# An antibody Fv against a Caryophanon DUF2187 protein

A strand methionine, nestled against the antibody's tyrosines, marks the binding site on this DUF2187 domain-containing protein from Caryophanon. Beside it lie a proline-containing loop and a helical stretch bearing glutamates.

Target: MVKAAVGDHITFTRFNLDLAGTVQKLYDNSVLVELTEDSFKLVMHEIPNEMTVVNHRNYKIVEQMDKAV

Starting design: VH: QVQLVESGGGLVQPGRSLRLSCAASGFTYSEYTIIAWVRQAPGKGLEWVGAIMYLLDYTYKAEWAKGRVTISKDTSKNQVVLTMTNMDPVDTATYYCASLLTIPGGYAYFGYWGQGTLVTVSS VL: DIQMTQSPSSLSASVGDRVTITCRASQGIGSAVAWYQQKPGKAPKLLIYGASTLQSGVPSRFSGSGSGTDFTLTISSLQPEDFATYYCQNGQARRIKEITFGGGTKVEIK

The two are predicted to dock like this:
Amino acid sequence: MVKAAVGDHITFTRFNLDLAGTVQKLYDNSVLVELTEDSFKLVMHEIPNEMTVVNHRNYKIVEQMDKAV
Amino acid sequence: QVQLVESGGGLVQPGRSLRLSCAASGFTYSEYTIIAWVRQAPGKGLEWVGAIMYLLDYTYKAEWAKGRVTISKDTSKNQVVLTMTNMDPVDTATYYCASLLTIPGGYAYFGYWGQGTLVTVSS
Amino acid sequence: DIQMTQSPSSLSASVGDRVTITCRASQGIGSAVAWYQQKPGKAPKLLIYGASTLQSGVPSRFSGSGSGTDFTLTISSLQPEDFATYYCQNGQARRIKEITFGGGTKVEIK
């Protein structure tokens, strides 16, 4: 199981929605994610603020595109 | 029944560091429990300093506070700690700790406030 | 950062008067405004959140309105205990690090 690092961009599914955010902190079993503005707008009536905890098994790390072109 | 009590105020010499504590009780902690610091210079308005998501150990800081302010927790005493370096007379203020409530719908507001502790920075 | 411009900075009114205090945000903030009352030597006390939701225990003579950039706090019939300074606050949950307060409005009883 590959764990994200602080600063990684991740995607995950919650409330039957595809959400994205940036990892702010790591814990043993999870990460704290700051949702993108677009993702937060989708779920703002379900969660108290833009920060949410995602288990390491429930997200995918977005591979950054190579900008060396 | 929520109580927030600040301590550690008083006279601080310019250039020295400040350490304040906030003892918080009377509420159920969640992953969204946020304890905050707000200050008020004598005769002036309220100014945001920063906060900590208590269980998650994640901190927010006002832009002006970056580089000088550390907000942490002392888990042995179940308290929130504000440390601020290189104090200057302009930092003279009453420092409040407060609970920052965030609720679905996108609102953040200060539901409960401590009594405040006066910090005077003077030679 | 979003600036909260509060007016007037002070006012004098008689008991029984209707008092209106305004707060303007430099950018649209929806209804993410809170209002506080602060009496001399005391901590602020929450009156209203979400622009118009009255906090429990706050007298019904207090009300709030507005959305977007323009917000008001109204005291329908000023009482002697309402002598205080009032503050608005930009309180967007997605921008906690950017919380800002208005400069305050001091309400004096004539």

The structures and changes in binding described here are all computed, and none is measured. Numbering runs sequentially along each chain, without an antibody numbering scheme. Each trial makes its replacements in the working design, the best one so far.

At the start, CDR-H2 lies across the target's strands, covering Gln24, Tyr27, Leu32 and Met51. CDR-H1, CDR-H3 and CDR-L3 converge on the target loop at Pro48 and Asn49, and the latter two also reach the helices.

## The helical edge and the Met51 patch

Trial 1 pairs heavy-chain Glu31Ile and Pro104Lys, and the takeaway is that predicted binding improves. In CDR-H3, the proline rests on target His45 and Pro48, whereas the lysine lies along His45 and Glu46. A positive charge may suit that acidic neighbour, although no salt bridge appears. Heavy-chain position 31, in CDR-H1, only grazes target Val53 with either side chain. Both replacements enter the working design.

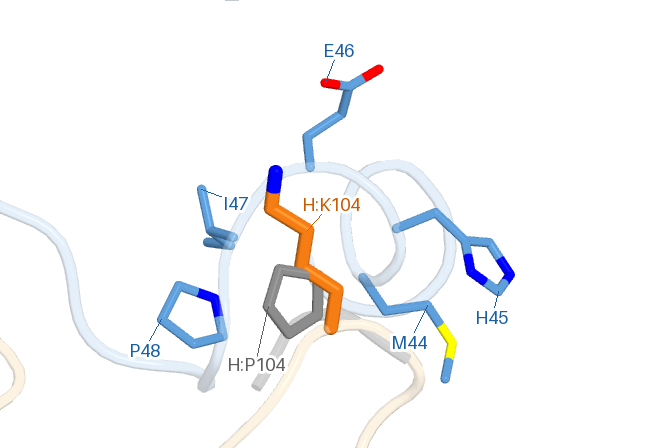
Heavy-chain Pro104Lys beside target His45, Glu46 and Pro48, with the old side chain gray, the new one orange and target residues blue. In every panel, a dashed line is a polar contact in that particular model; the text follows the consensus of the predictions, so the two can differ.

For trial 2, our model estimates that heavy-chain Met53Leu, Tyr58Phe and Ile103Ala greatly diminish binding. The new side chains keep their predecessors' neighbours, but phenylalanine lacks the hydroxyl that hydrogen-bonds to target Gln24. Bonds from heavy-chain Tyr32 to the target Met51 backbone and from heavy-chain Thr102 to target Asn49 also vanish. These losses seem to outweigh a new salt bridge between heavy-chain Asp57 and target Lys25. The variant is dropped.

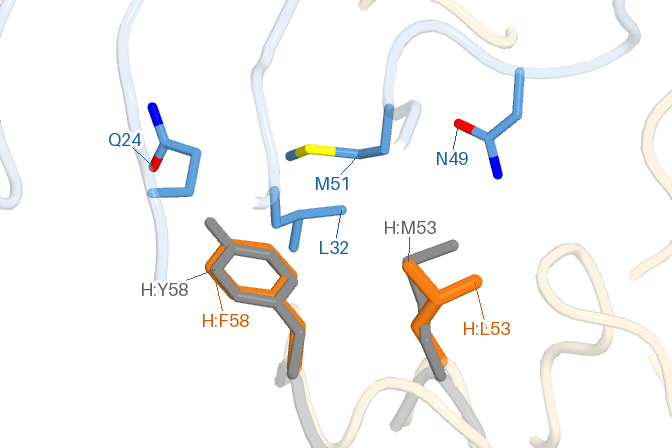
Heavy-chain Tyr58Phe and Met53Leu with target Gln24, Leu32, Asn49 and Met51.

In trial 3, heavy-chain Lys104Gln with light-chain Ala93His makes predicted binding weaker. The glutamine keeps the lysine's neighbours and adds target Ile47, but has no charge. The CDR-L3 histidine gains target Phe40 and a hydrogen bond to the Pro48 backbone, while adjacent light-chain Arg94 loses its salt bridge to target Glu37. Poorer charge pairing may be the cost, and neither replacement stays.

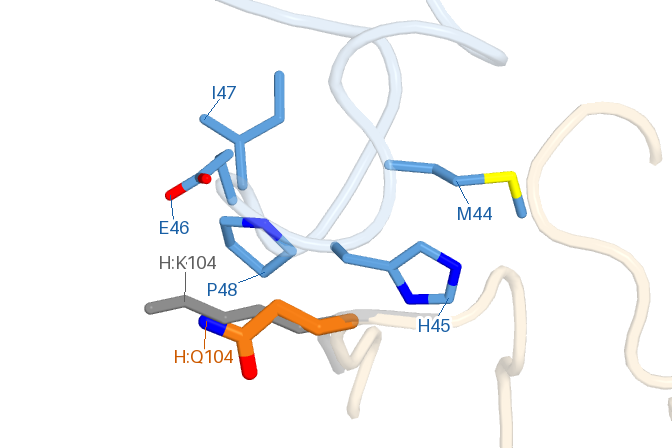
Heavy-chain Lys104Gln beside target His45, Glu46 and Ile47.

Trial 4's form, with heavy-chain Met53Val and light-chain Arg94Gln, is predicted to perform far worse than the working design and is discarded. It cannot be placed reliably on the target, so only the old contacts offer clues. Valine may be too short to reach target Met51, and neutral glutamine cannot reproduce the arginine's salt bridge to target Glu37.

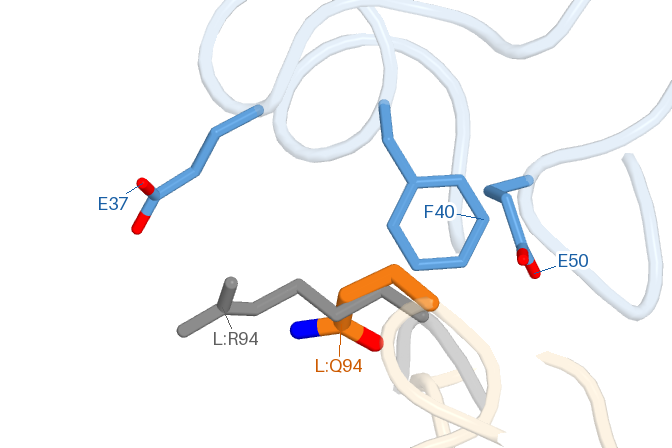
Light-chain Arg94Gln, superimposed on the earlier design's pose, near target Glu37, Phe40 and Glu50.

Trial 5 brings heavy-chain Lys104Asn and light-chain Ala93Arg, and the upshot is that computed binding deteriorates sharply. The asparagine hydrogen-bonds to the target His45 backbone, and the arginine bonds to the target Pro48 backbone and pairs with Glu50. However, heavy-chain Tyr32 loses its bond to target Met51, and heavy-chain Thr102 leaves target Asn49. The local gains apparently cannot pay for disturbing the centre, and the working design stands.

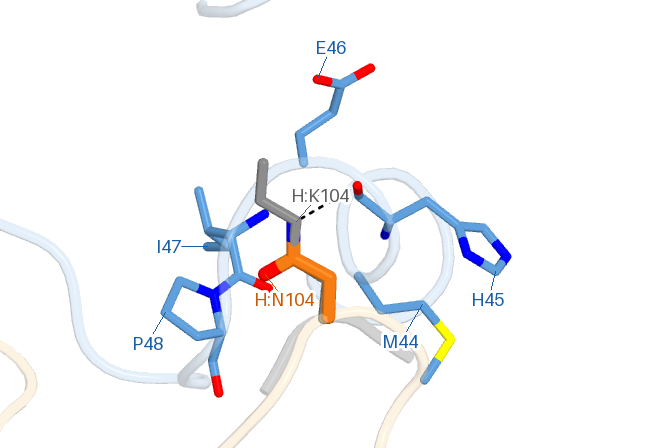
Heavy-chain Lys104Asn with target Met44 through Pro48.

The estimate for trial 6 is that heavy-chain Tyr32Ile and Leu56Val severely diminish binding, so neither is kept. No dependable complex emerges. The tyrosine normally covers target Pro48 and Asn49 while bonding to the Met51 backbone, and the leucine lies against target Tyr27 and Val53. Smaller, beta-branched side chains probably lack that reach, and isoleucine has no hydroxyl.

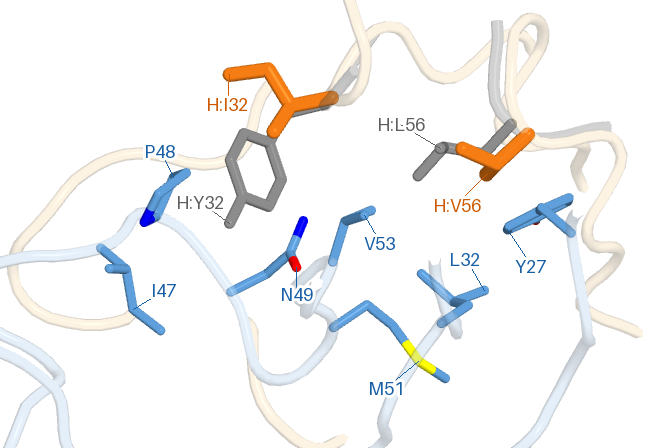
Heavy-chain Leu56Val and Tyr32Ile with target Tyr27, Pro48, Asn49, Met51 and Val53.

In trial 7, heavy-chain Ser30Asp, Ile35Leu and Lys104Gly make modelled binding weaker. Neither CDR-H1 position holds a lasting target contact before or after. Glycine merely skims the stretch around target His45 where the lysine rests, and heavy-chain Thr102 loses its bond to target Asn49. A looser CDR-H3 is a plausible cause. The set is dropped.

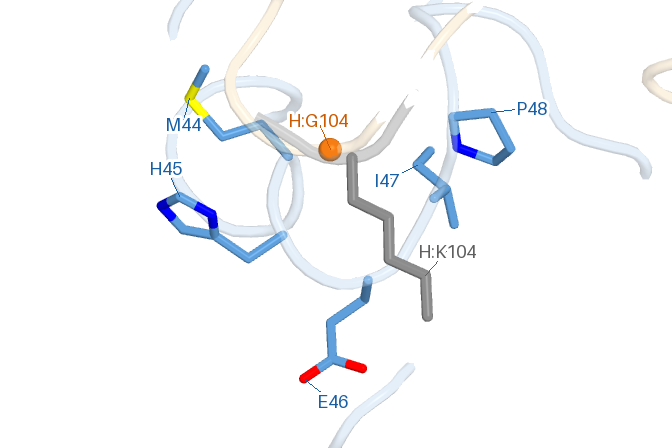
Heavy-chain Lys104Gly beside target Met44 through Pro48.

## The strand face and the Glu50 loop

With heavy-chain Asp57Glu and Tyr60Arg, the trial 8 form is expected to bind far worse than the working design, which stays. The glutamate preserves a backbone bond to target Lys25, but the arginine gives up the tyrosine's contact with target Met51. The heavy-chain Tyr32 hydrogen bond and light-chain Arg94 salt bridge also go. An aromatic ring probably suits the nonpolar methionine better than a charged group does.

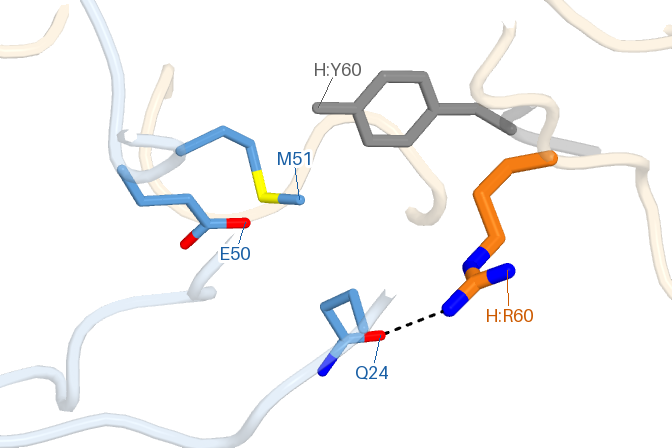
Heavy-chain Tyr60Arg with target Gln24, Glu50 and Met51.

Trial 9 combines heavy-chain Gly105Gln with light-chain Ala93Thr and Lys97Arg, and the takeaway is improved predicted binding. The glutamine keeps glycine's backbone bond to target Met44 and adds contact with His45. The threonine stays on target Asn49 and hydrogen-bonds to Glu50, as the light-chain Arg94 backbone now does too. Where the lysine has no stable partner, the new arginine bonds to target Gln24 and forms a salt bridge with Glu34. Engaging these glutamates plausibly outweighs some lost packing on target Phe40 and Pro48, though no single replacement can take the credit. All three are carried forward.

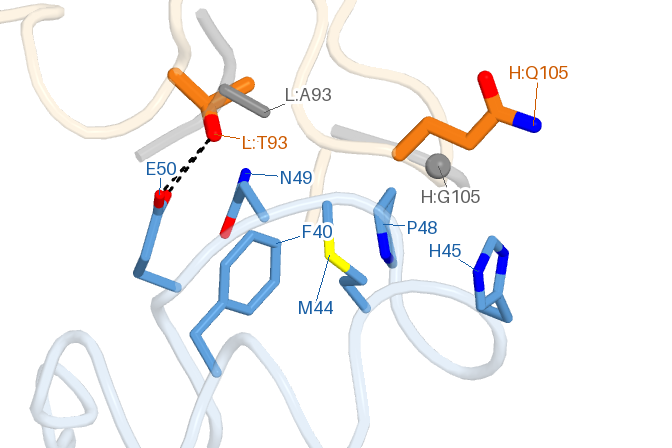
Light-chain Ala93Thr and heavy-chain Gly105Gln with target Met44, His45, Asn49 and Glu50.

In trial 10, our model estimates that heavy-chain Ser30Asp and Gln105Pro boost binding. The aspartate, like the serine, has no steady target partner. Proline cannot donate a backbone hydrogen bond to target Met44, but its ring sits against Met44 and His45. Heavy-chain Lys104 gains target Ile47 and a bond to the Glu46 backbone, while light-chain Arg97 loses its bond to target Gln24. Proline may hold CDR-H3 in a favourable shape. Both replacements join the working design.

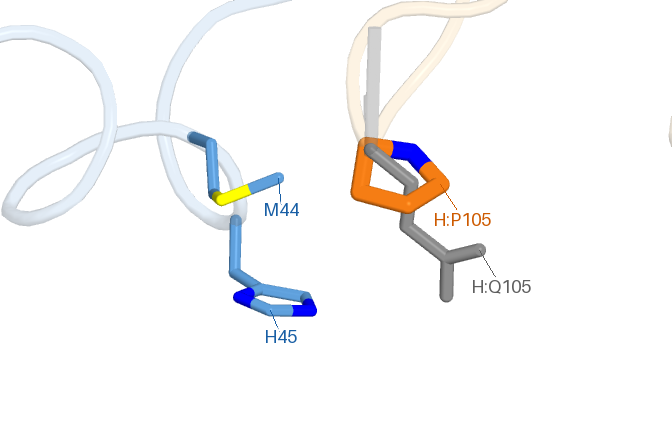
Heavy-chain Gln105Pro beside target Met44 and His45.

Trial 11's heavy-chain Tyr58Gln and Pro105Ile make predicted binding much weaker and are rejected. The variant's placement is too uncertain to read contacts from. Losing the aromatic ring over target Gln24, Leu32 and Met51 may matter, as may losing proline's restraint on CDR-H3.

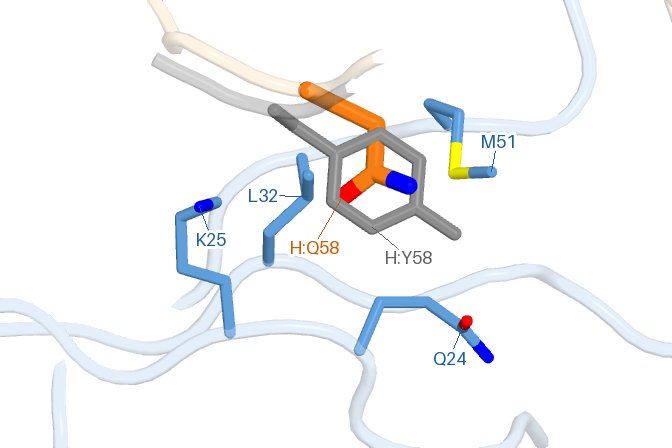
Heavy-chain Tyr58Gln with target Gln24, Lys25, Leu32 and Met51.

## Around Pro48 and Asn49

In trial 12, the heavy-chain Tyr32Asn and Gly106Glu form is modelled as far inferior to the working design. Asparagine only brushes target Pro48, giving up the tyrosine's packing and its bond to the Met51 backbone. The glutamate finds no lasting partner, and CDR-L3 loses its hydrogen bonds to target Glu50. Together with trial 6, this suggests that heavy-chain position 32 needs both a large ring and a polar tip. Neither replacement is retained.

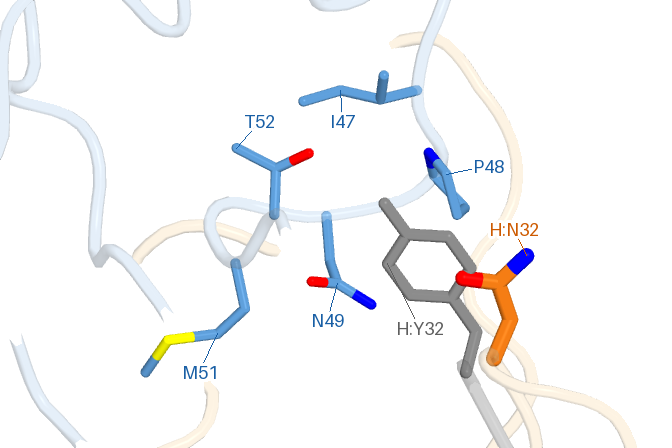
Heavy-chain Tyr32Asn with target Pro48, Asn49 and Met51.

Trial 13 joins heavy-chain Tyr58Asn and Thr102Leu with light-chain Thr93Arg, and the upshot is a steep fall in computed binding. No trustworthy arrangement is found, and the set is discarded. The outgoing residues hydrogen-bond to target Gln24, Asn49 and Glu50 respectively, so several parts of the interface may be disrupted at once.

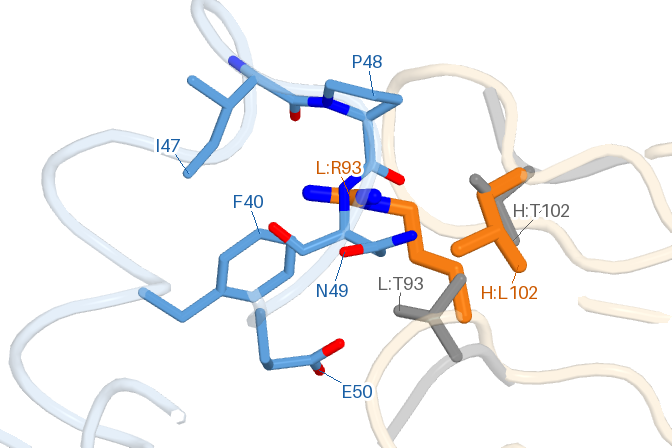
Light-chain Thr93Arg and heavy-chain Thr102Leu, overlaid on the earlier design's pose, near target Pro48, Asn49 and Glu50.

For trial 14, heavy-chain Ile34Phe and Pro105Gln with light-chain Arg97His are estimated to diminish binding greatly. The phenylalanine, like the isoleucine, hardly reaches target Asn49. The glutamine loses hold of target Met44 and His45, and the shorter, mostly neutral histidine forfeits the salt bridge to target Glu34. Heavy-chain Thr102 and Lys104 also lose hydrogen bonds. The same glutamine does engage the target in trial 9, so its fit seems to depend on context. The working design is unchanged.

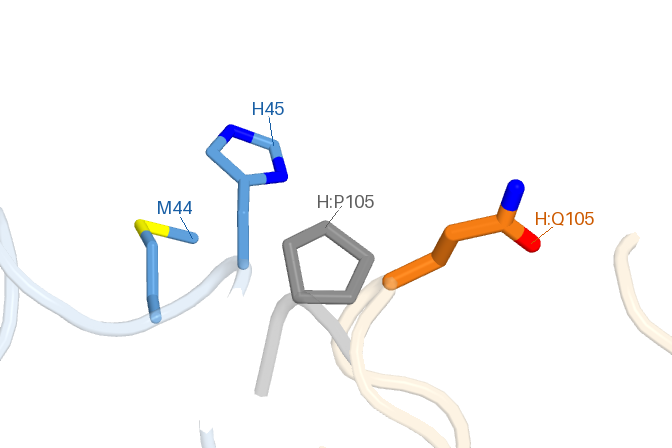
Heavy-chain Pro105Gln beside target Met44 and His45.

In trial 15, heavy-chain Tyr60Glu, Lys104Val and Gly106Tyr make expected binding far weaker. The new tyrosine reaches target Phe40 and Met44, but the glutamate loses target Met51, and the valine touches target Pro48 in place of His45 through Ile47. Heavy-chain Tyr58 and Thr102 lose their hydrogen bonds too. Extra packing on the helices apparently cannot offset these losses, and none of the replacements stays.

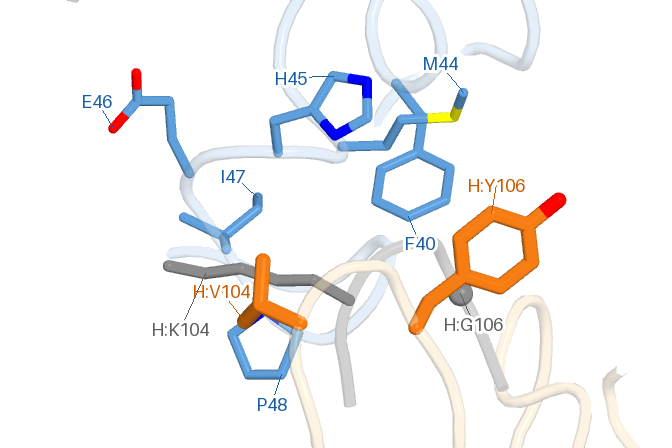
Heavy-chain Lys104Val and Gly106Tyr with target Phe40 and Met44 through Pro48.

## The Gln24 and Lys25 strand

Trial 16's heavy-chain Ile31Ser and Asp57Gln form is predicted to perform worse than the working design and is set aside. Serine loses a faint contact with target Val53. In the working design, the aspartate holds target Lys25 by both a backbone bond and a salt bridge, while glutamine scarcely meets it. The missing negative charge is a likely contributor.

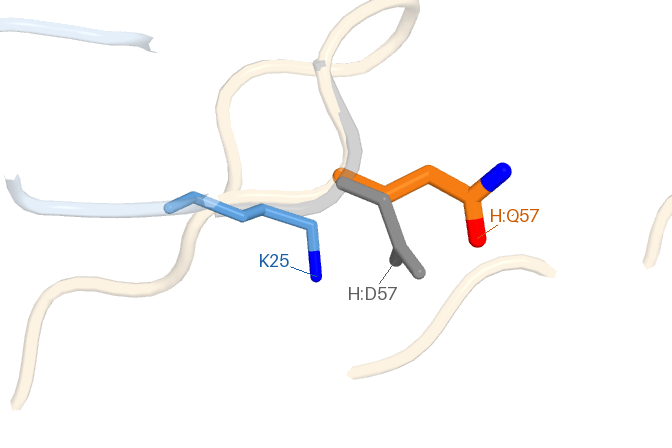
Heavy-chain Asp57Gln beside target Lys25.

Trial 17 combines heavy-chain Tyr58Phe and Pro105Gly with light-chain Thr93Gly, and the takeaway is that modelled binding deteriorates. Phenylalanine again keeps the packing but loses the bond to target Gln24. The heavy-chain glycine trades proline's packing for a backbone bond to target Met44, and the light-chain glycine gives up the bond to target Glu50. Gains elsewhere in CDR-L3, including light-chain Arg97 bonding to target Gln24, seem insufficient. The variant is dropped.

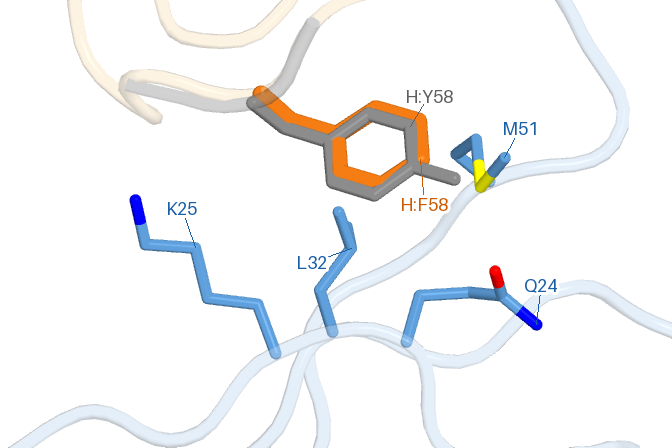
Heavy-chain Tyr58Phe with target Gln24, Lys25, Leu32 and Met51.

In trial 18, our model estimates that heavy-chain Tyr58Arg and light-chain Thr93Ala sharply diminish binding, and neither is kept. Without a reliable complex, the explanation is tentative. Arginine would bring charge to the nonpolar patch of target Leu32 and Met51, and alanine lacks threonine's hydroxyl for target Glu50.

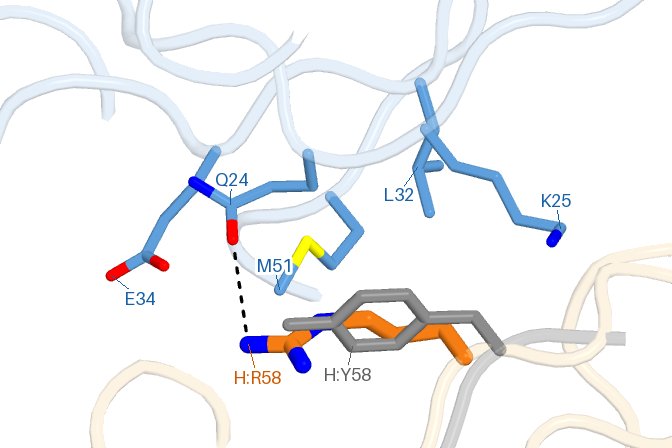
Heavy-chain Tyr58Arg with target Gln24, Leu32, Glu34 and Met51.

## The whole interface

The best design comes from trial 10 and is predicted to bind far better than the start, with a confidently modelled interface. It carries heavy-chain Ser30Asp, Glu31Ile, Pro104Lys and Gly105Pro, plus light-chain Ala93Thr and Lys97Arg.

Final design: VH: QVQLVESGGGLVQPGRSLRLSCAASGFTYDIYTIIAWVRQAPGKGLEWVGAIMYLLDYTYKAEWAKGRVTISKDTSKNQVVLTMTNMDPVDTATYYCASLLTIKPGYAYFGYWGQGTLVTVSS VL: DIQMTQSPSSLSASVGDRVTITCRASQGIGSAVAWYQQKPGKAPKLLIYGASTLQSGVPSRFSGSGSGTDFTLTISSLQPEDFATYYCQNGQTRRIREITFGGGTKVEIK

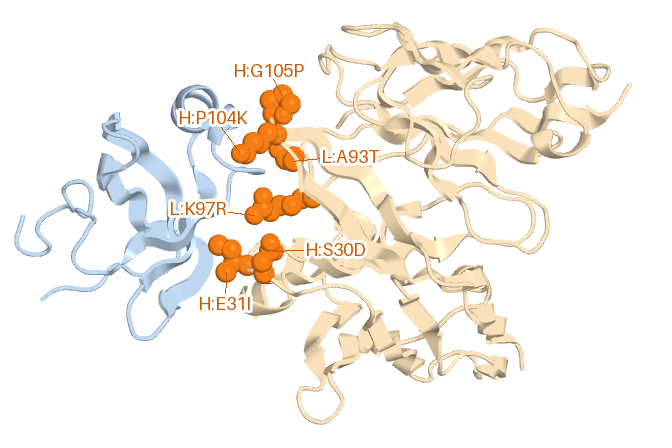
The final complex, with the target pale blue, the binder pale orange and side chains that differ from the start as orange spheres.

Every trial changes several residues, so preferences at single positions are inferences. The predictions favour an aromatic core around target Met51, formed by heavy-chain Tyr32, Tyr58 and Tyr60, with hydroxyls available for hydrogen bonding on the first two. Heavy-chain Met53 and Leu56 add nonpolar cover on the strands. Along the target loop, they favour small polar side chains: heavy-chain Thr102 for target Asn49 and light-chain Thr93 for target Glu50.

At the rim, the predictions favour complementary charge, with heavy-chain Asp57 facing target Lys25, light-chain Arg97 facing target Glu34, and heavy-chain Lys104 near target Glu46, followed by a rigid proline. They disfavour shrinking or charging the core tyrosines, neutralising those rim charges, and adding bulky residues whose new contacts come with the loss of hydrogen bonds to target Asn49 and Met51.